Engineer: The target is the nascent polypeptide-associated complex protein from Nitrososphaerota.

Its sequence is: MMYPGNRNYRRMAGRMGMDMKEIPEVTEVVIRTADRELVITKPVVNEVESKENTTFVVVADGYEEREVEKPQFSEDDVDIVCLKTGVDRDRAVAALTECEGEVATAIVRLASG

The starting design, a 76-residue minibinder, is: PPLPPVRPHPGPNAVRIKVLMRNSPAVYGAYLERLGERRYRFEFDGREIDFESDDPDLRDLAILLAALVIAELERQ

Predicted starting complex, target first:
């Protein structure tokens, strides 16, 4: 019995009306959702074109999953906002939270309000 | 006792397959593992099947199985 290789699976996909192409030299794939990231290193990526769709197939030994951090700021950031605007820490934290941790934006908003 | 793993960690005889279709926000995942010389386990959509193949290359099998997953998803 002859042993099939990589070419046989491409021919099989073609018989099903699918055109498979490997995307060469991909170093990583990152899939971002609202609350997490999947980071896939050393992937093999194929683009599959069918009559109804374009699909990406990612094959890898494993992946890393990380939660997407909410906009964050440090105590140093809070100190800067307090120093520049004169507001208390609670107001500085609220402003930084509303501005997604962007110190300059928080300062401008507090100074103009 | 240690906490159970949240995500499976494939060994050197396993691969993960991610399928991303252009018009779907979902990411579909599958898992392919070599159990023995000719024996393999494929997991998709909470189901496992075991099958035999003479192809020693997990990547070749993963590509074939991905084509079958795509065909099934398009029927839905």
């Amino acid at each position: 019995m002859m042993y099939p290789g990589n070419r046989n699976y491409r021919r099989m996909a073609g018989r099903m009306g699918m055109d498979m192409k490997e995307i060469p030299e991909v170093t990583e794939v990152v899939i971002r959702t609202a609350d997490r990231e999947l980071v896939i290193t050393k992937p093999v990526v194929n683009e599959v074109e069918s009559k109804e769709n374009t699909t990406f197939v990612v094959v890898a030994d494993g992946y890393e999953e990380r939660e997407v951090e909410k906009p964050q700021f440090s105590e140093d950031d809070v100190d800067i906002v307090c120093l520049k605007t004169g507001v208390d820490r609670d107001r500085a934290v609220a402003a930084l939270t509303e501005c997604e941790g962007e110190v300059a934006t928080a300062i401008v908003r507090l100074a103009s309000g | 006792p240690p906490l159970p793993p949240v995500r499976p960690h494939p060994g050197p005889n396993a691969v993960r397959i991610k399928v991303l279709m252009r018009n779907s926000p979902a990411v579909y995942g599958a898992y392919l593992e070599r159990l023995g010389e000719r024996r393999y386990r494929f997991e998709f959509d909470g189901r496992e099947i075991d099958f035999e193949s003479d192809d020693p290359d997990l990547r070749d099998l993963a590509i074939l199985l991905a084509a079958l997953v795509i065909a099934e998803l398009e029927r839905q």

What is the site like?

Analyst: It spans several target strands, their adjoining loops and a methionine-rich helix. All structures and binding effects here come from computation, not measurement.

Engineer: The first step changes the binder's D to E at position 55, in a loop. The start has no reliable pose, so its contacts are unknown. What does this do to binding?

Analyst: It leaves predicted binding about unchanged, and the start remains the running best. Glutamate keeps the charge and adds length, but the pose stays uncertain.

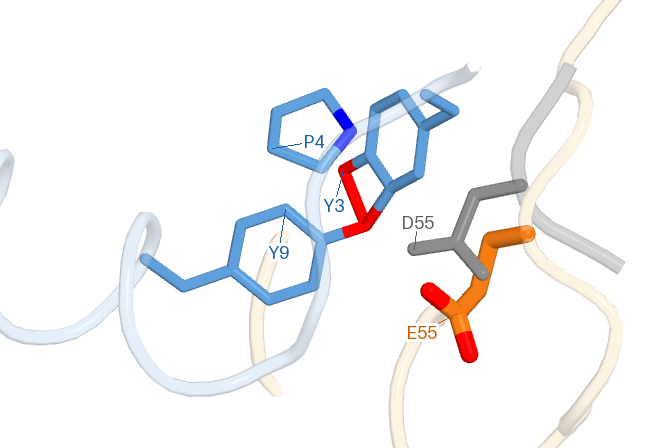
D to E at binder position 55, with the old side chain gray, the new one orange, and target Y3, P4 and Y9 blue. Only one of the repeated predictions is pictured each time, with dashes for its possible hydrogen bonds; the text goes by what most predictions agree on, which may be fewer bonds.

Engineer: Take L to A at position 20, in the binder's first strand. Is that a stronger binder?

Analyst: No, it is predicted to be weaker. Alanine removes hydrophobic surface and suits strands less well, though without a trustworthy pose that explanation is a guess.

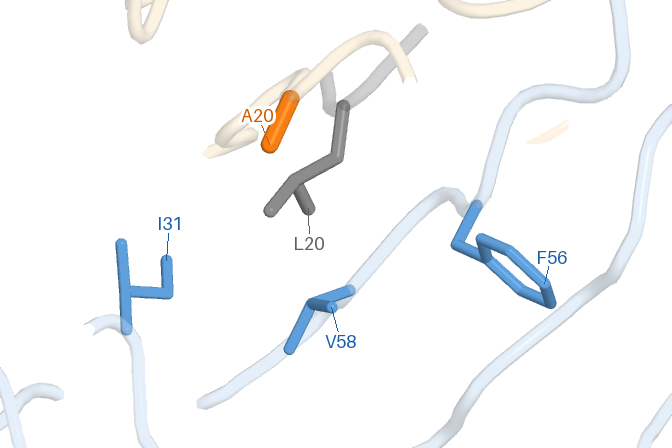
L to A at binder position 20, with target I31, F56 and V58.

Engineer: E to R at position 74, in the binder's helix: keep or toss?

Analyst: Toss; predicted binding worsens. The charge reverses, but neither version is placed reliably enough to tie the loss to a target residue.

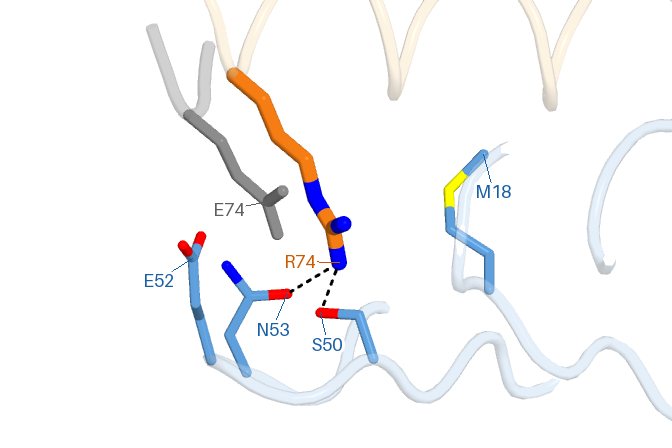
E to R at binder position 74, with target M18, S50, E52 and N53.

Engineer: Tag M to T at position 21, in the first strand, as better, worse or a tie.

Analyst: Worse, by prediction. A long, flexible side chain becomes short and more polar, and there are no dependable contacts to explain the result.

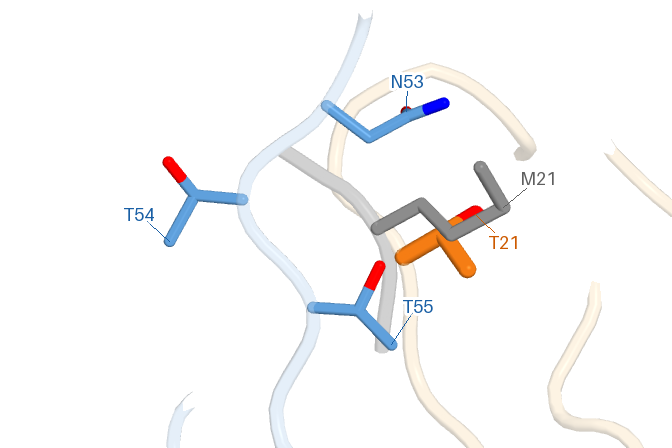
M to T at binder position 21, with target N53, T54 and T55.

Engineer: Is L to W at position 20, on that same strand, a downgrade from the running best?

Analyst: Yes, a predicted downgrade, so the start stands. Tryptophan may be too bulky where alanine is too small, but the pose remains unresolved.

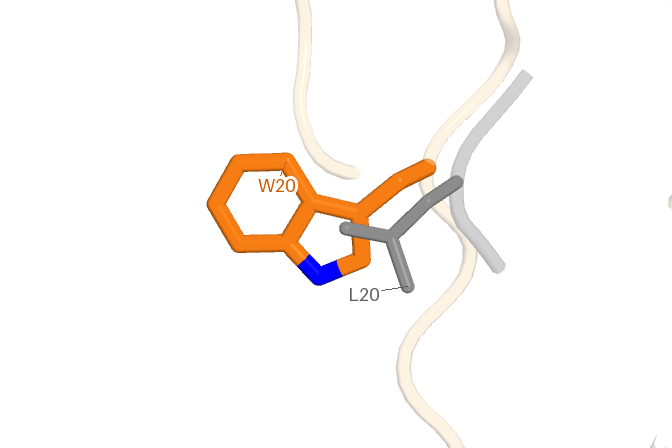
L to W at binder position 20, with the old binder laid onto the new pose and no target residue near enough to draw.

Engineer: Does K to F at position 18, another first-strand residue with unknown contacts, weaken or strengthen the grip?

Analyst: It greatly strengthens the predicted grip, and this becomes the running best. The complex now has a well-defined pose. Binder F18 rests against target I31, I40, V58 and Y63, and its backbone hydrogen-bonds to that of V58. An aromatic ring probably suits this hydrophobic patch, where burying lysine's charge would be costly.

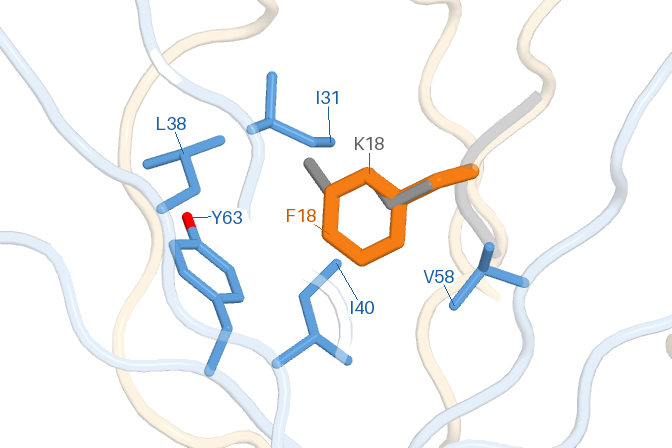
K to F at binder position 18, with target I31, L38, I40, V58 and Y63.

Engineer: On that strand, binder R16 shares a backbone hydrogen bond with target A60 and leans on Y63. Explain what R to P at position 16 does.

Analyst: It impairs predicted binding and is dropped. Proline keeps both contacts and also touches A60. However, binder H9 and P10 lose target G62 and D61, respectively, and F18 trades packing against target V58 for L38. The rigid proline ring may distort the strand and the loop before it.

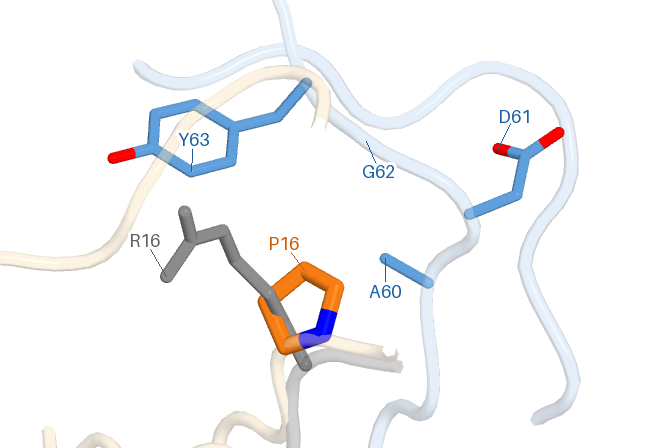
R to P at binder position 16, with target A60, D61, G62 and Y63.

Engineer: Binder P5, in a loop, hydrogen-bonds through its backbone to target Y63. Does P to V at position 5 make a stronger binder?

Analyst: No, it is expected to bind about as well, so proline stays. Valine finds no lasting contact, and binder V6 also leaves Y63, suggesting that these particular contacts contribute little.

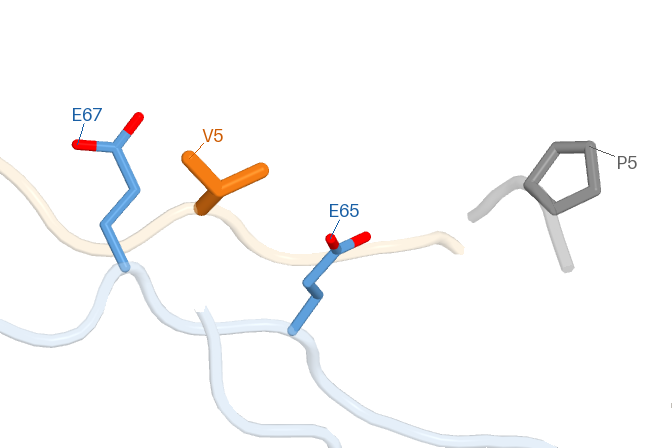
P to V at binder position 5, with the old binder laid onto the new pose and target E65 and E67 drawn.

Engineer: Binder A67, in the helix, only grazes target M16, M18 and M20. A to L at position 67: keep or toss?

Analyst: Keep; predicted binding improves, and L67 joins F18 in the running best. Leucine reaches target Y9, M12, A13, M16, M20 and V48. It likely fills a hydrophobic hollow between the target's helix and strands, outweighing the packing that binder L20 loses against target F56.

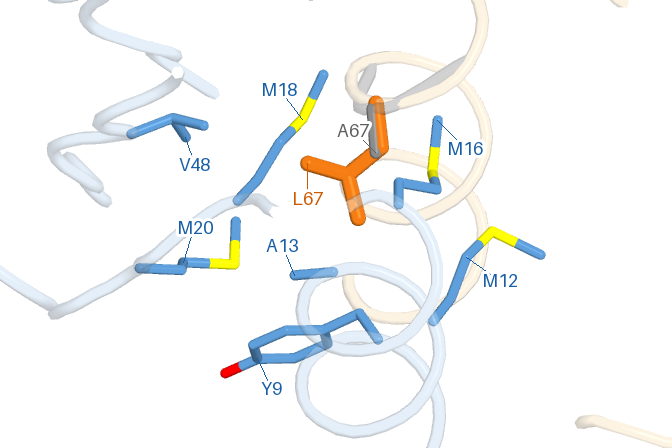
A to L at binder position 67, with target Y9, M12, A13, M16, M18, M20 and V48.

Engineer: Binder A62, also helical, sits against target V59. Is A to V at position 62 better, worse or a tie?

Analyst: Far worse in the prediction, so alanine stays. Valine still meets V59, but binder P10, V15 and F18 lose their packing against target D61, V59 and V58, respectively, while F18 picks up L38. This spot seems already full, so a branched side chain may wedge the partners apart. Valine also suits helices less well.

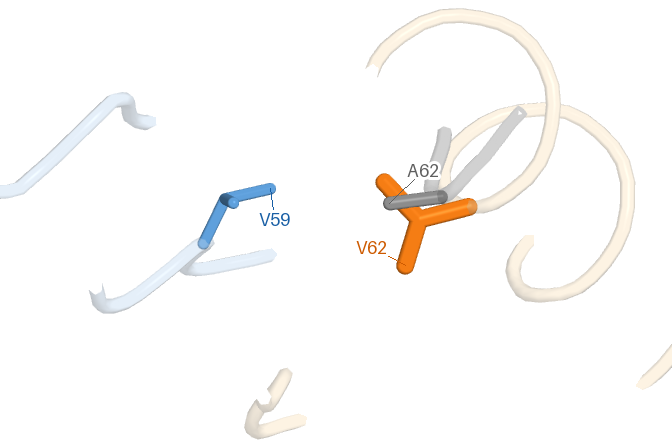
A to V at binder position 62, with target V59.

Engineer: Binder L20 now pairs with target F56 through a backbone hydrogen bond. Should L to Y at position 20 count as a downgrade?

Analyst: No, the prediction is essentially a lateral move, and leucine stays. Tyrosine preserves that bond. The position apparently accepts some variation, although alanine and tryptophan both hurt in the starting design.

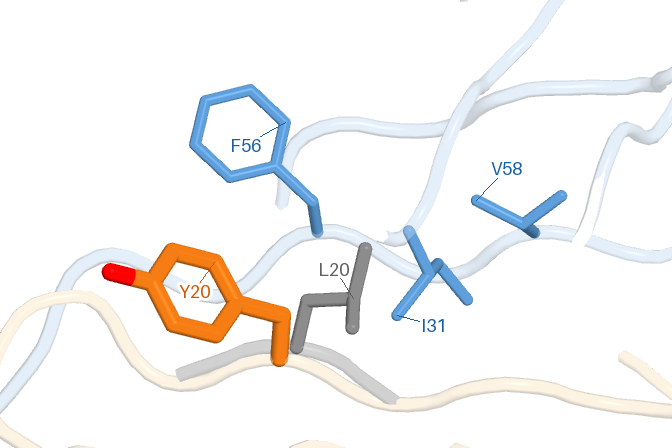
L to Y at binder position 20, with target I31, F56 and V58.

Engineer: This step combines R to N at position 16 with L to M at position 64. Binder R16 contacts target A60 and Y63, while helical L64 touches target N8, Y9 and M12. Does the grip weaken or strengthen?

Analyst: The modelled grip strengthens, and both changes enter the running best. N16 keeps the backbone bond to A60 but leaves Y63, and M64 retains Y9 and M12. Binder P8 gains packing and a backbone hydrogen bond with Y63, and P10 reaches target G62. A shorter residue at 16 might let the loop settle closer, but neither change can be credited alone.

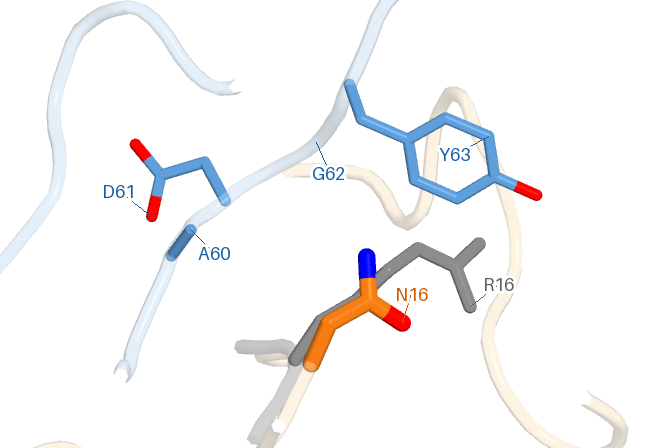
R to N at binder position 16, with target A60, D61, G62 and Y63.

Engineer: Binder P56 lies in a loop with no persistent target contact. What does P to D at position 56 do?

Analyst: It leaves computed binding about the same and is not carried forward. Aspartate finds no stable partner either, which may be why. A new hydrogen bond from binder N16 to the backbone of target D61 brings no evident benefit.

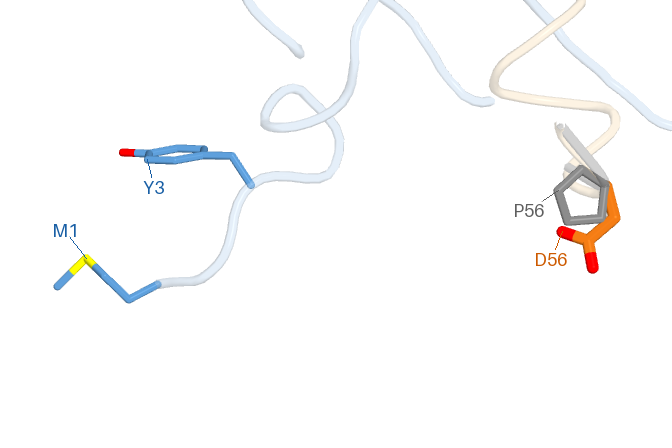
P to D at binder position 56, with target M1 and Y3.

Engineer: Consider P to W at position 8 with F to A at position 18. Binder P8 holds target Y63, and F18 covers target I31, I40 and V58. Is this variant stronger?

Analyst: No, it is predicted to be far weaker, and both changes are dropped. W8 lies against target I40, A60, G62 and Y63 but lacks the backbone bond to Y63. A18 keeps only its backbone bond to V58. Uncovering the hydrophobic patch is a plausible cause, though the loop change may contribute.

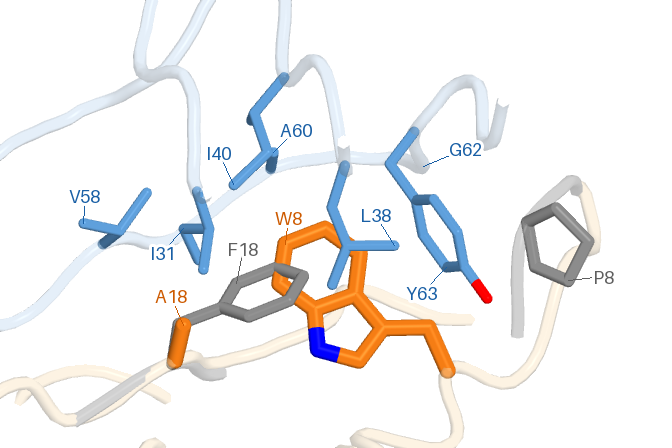
F to A at binder position 18 and P to W at position 8, with target I31, L38, I40, V58, A60, G62 and Y63.

Engineer: Binder N16 bonds to the backbone of target A60, and D55 just brushes target N8. N to F at position 16 with D to E at position 55: keep or toss?

Analyst: Either; predicted binding is essentially unaffected, so the running best stands. F16 keeps the bond and touches target G62 and Y63, while E55 hydrogen-bonds to N8. Binder P8, P10 and L20 each lose some packing, which may cancel those gains.

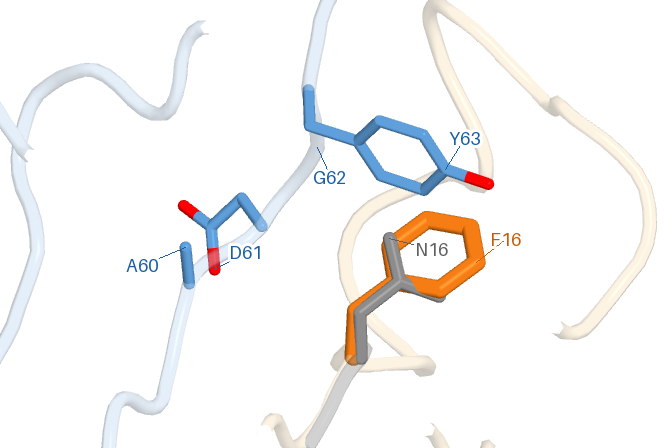
N to F at binder position 16, with target A60, D61, G62 and Y63.

Engineer: With binder P8 on target Y63 and F18 on the hydrophobic patch, tag P to A at position 8 plus F to K at position 18: better, worse or a tie?

Analyst: Worse, by a wide predicted margin, so neither is kept. A8 only skims target D61, G62 and Y63. K18 retains the backbone bond to V58 without the ring's packing. The earlier comparison of lysine and phenylalanine alone points to position 18, but the share due to position 8 is unknown.

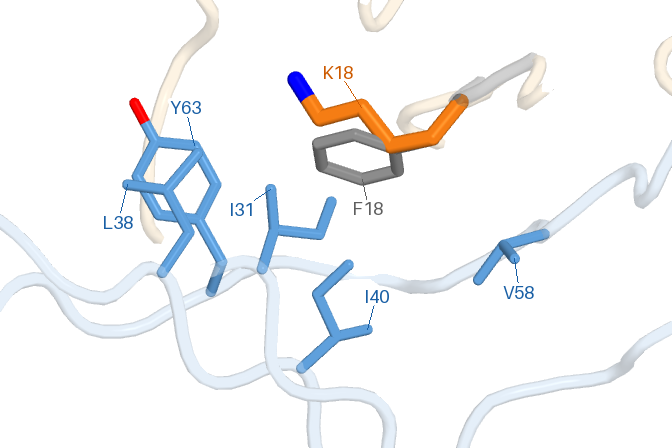
F to K at binder position 18, with target I31, L38, I40, V58 and Y63.

Engineer: Binder E74 hydrogen-bonds to target S50 and lies against the similarly charged E52. Is E to S at position 74 a downgrade?

Analyst: No, it is a lateral move in predicted binding, and glutamate stays. Serine makes only glancing contact with target N53. Losing the hydrogen bond may be offset by relieving the repulsion.

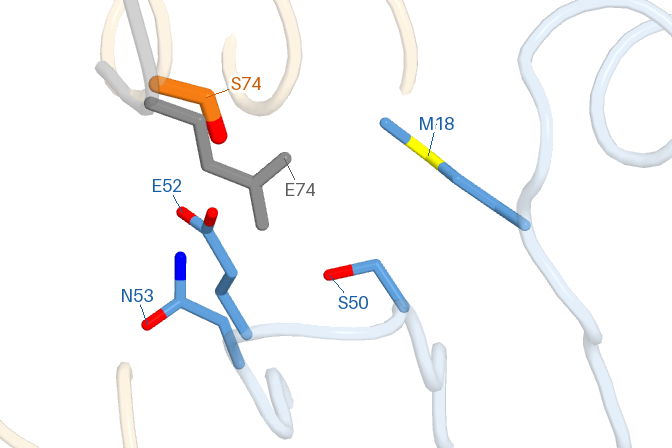
E to S at binder position 74, with target M18, S50, E52 and N53.

Engineer: Which design ranks best overall?

Analyst: The one with N16, F18, M64 and L67, predicted to bind far better than the start. Its sequence is: PPLPPVRPHPGPNAVNIFVLMRNSPAVYGAYLERLGERRYRFEFDGREIDFESDDPDLRDLAIMLALLVIAELERQ

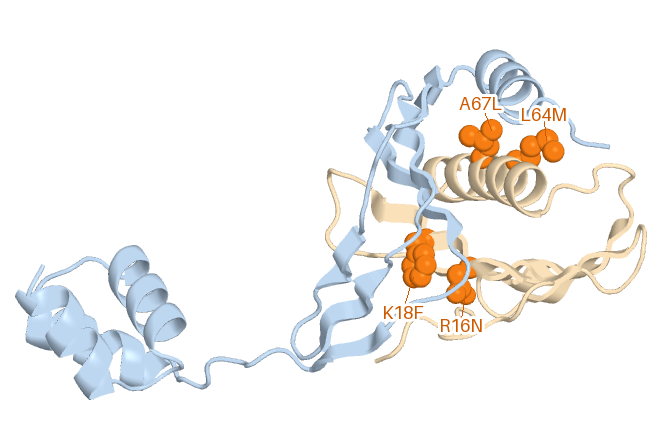
The final complex, with the target pale blue, the binder pale orange and side chains that differ from the start as orange spheres.

Engineer: What does this target want from a binder?

Analyst: The predictions favor a binder strand whose backbone, at positions 16, 18, 20 and the adjoining 22, pairs with target A60, V58, F56 and T54. Pairing alone seems insufficient: the clearest gains come from phenylalanine at 18, over target I31, I40 and V58, and leucine at 67, among the target's methionines. They also favor a small alanine at 62, leucine or tyrosine at 20, methionine at 21, and N16 together with M64, with binder P8 against target Y63.

They disfavor lysine and probably alanine at 18, proline at 16, valine at 62, alanine or tryptophan at 20, threonine at 21 and arginine at 74. Overall, they reward hydrophobic bulk where the target leaves room and penalize it where the fit already appears tight.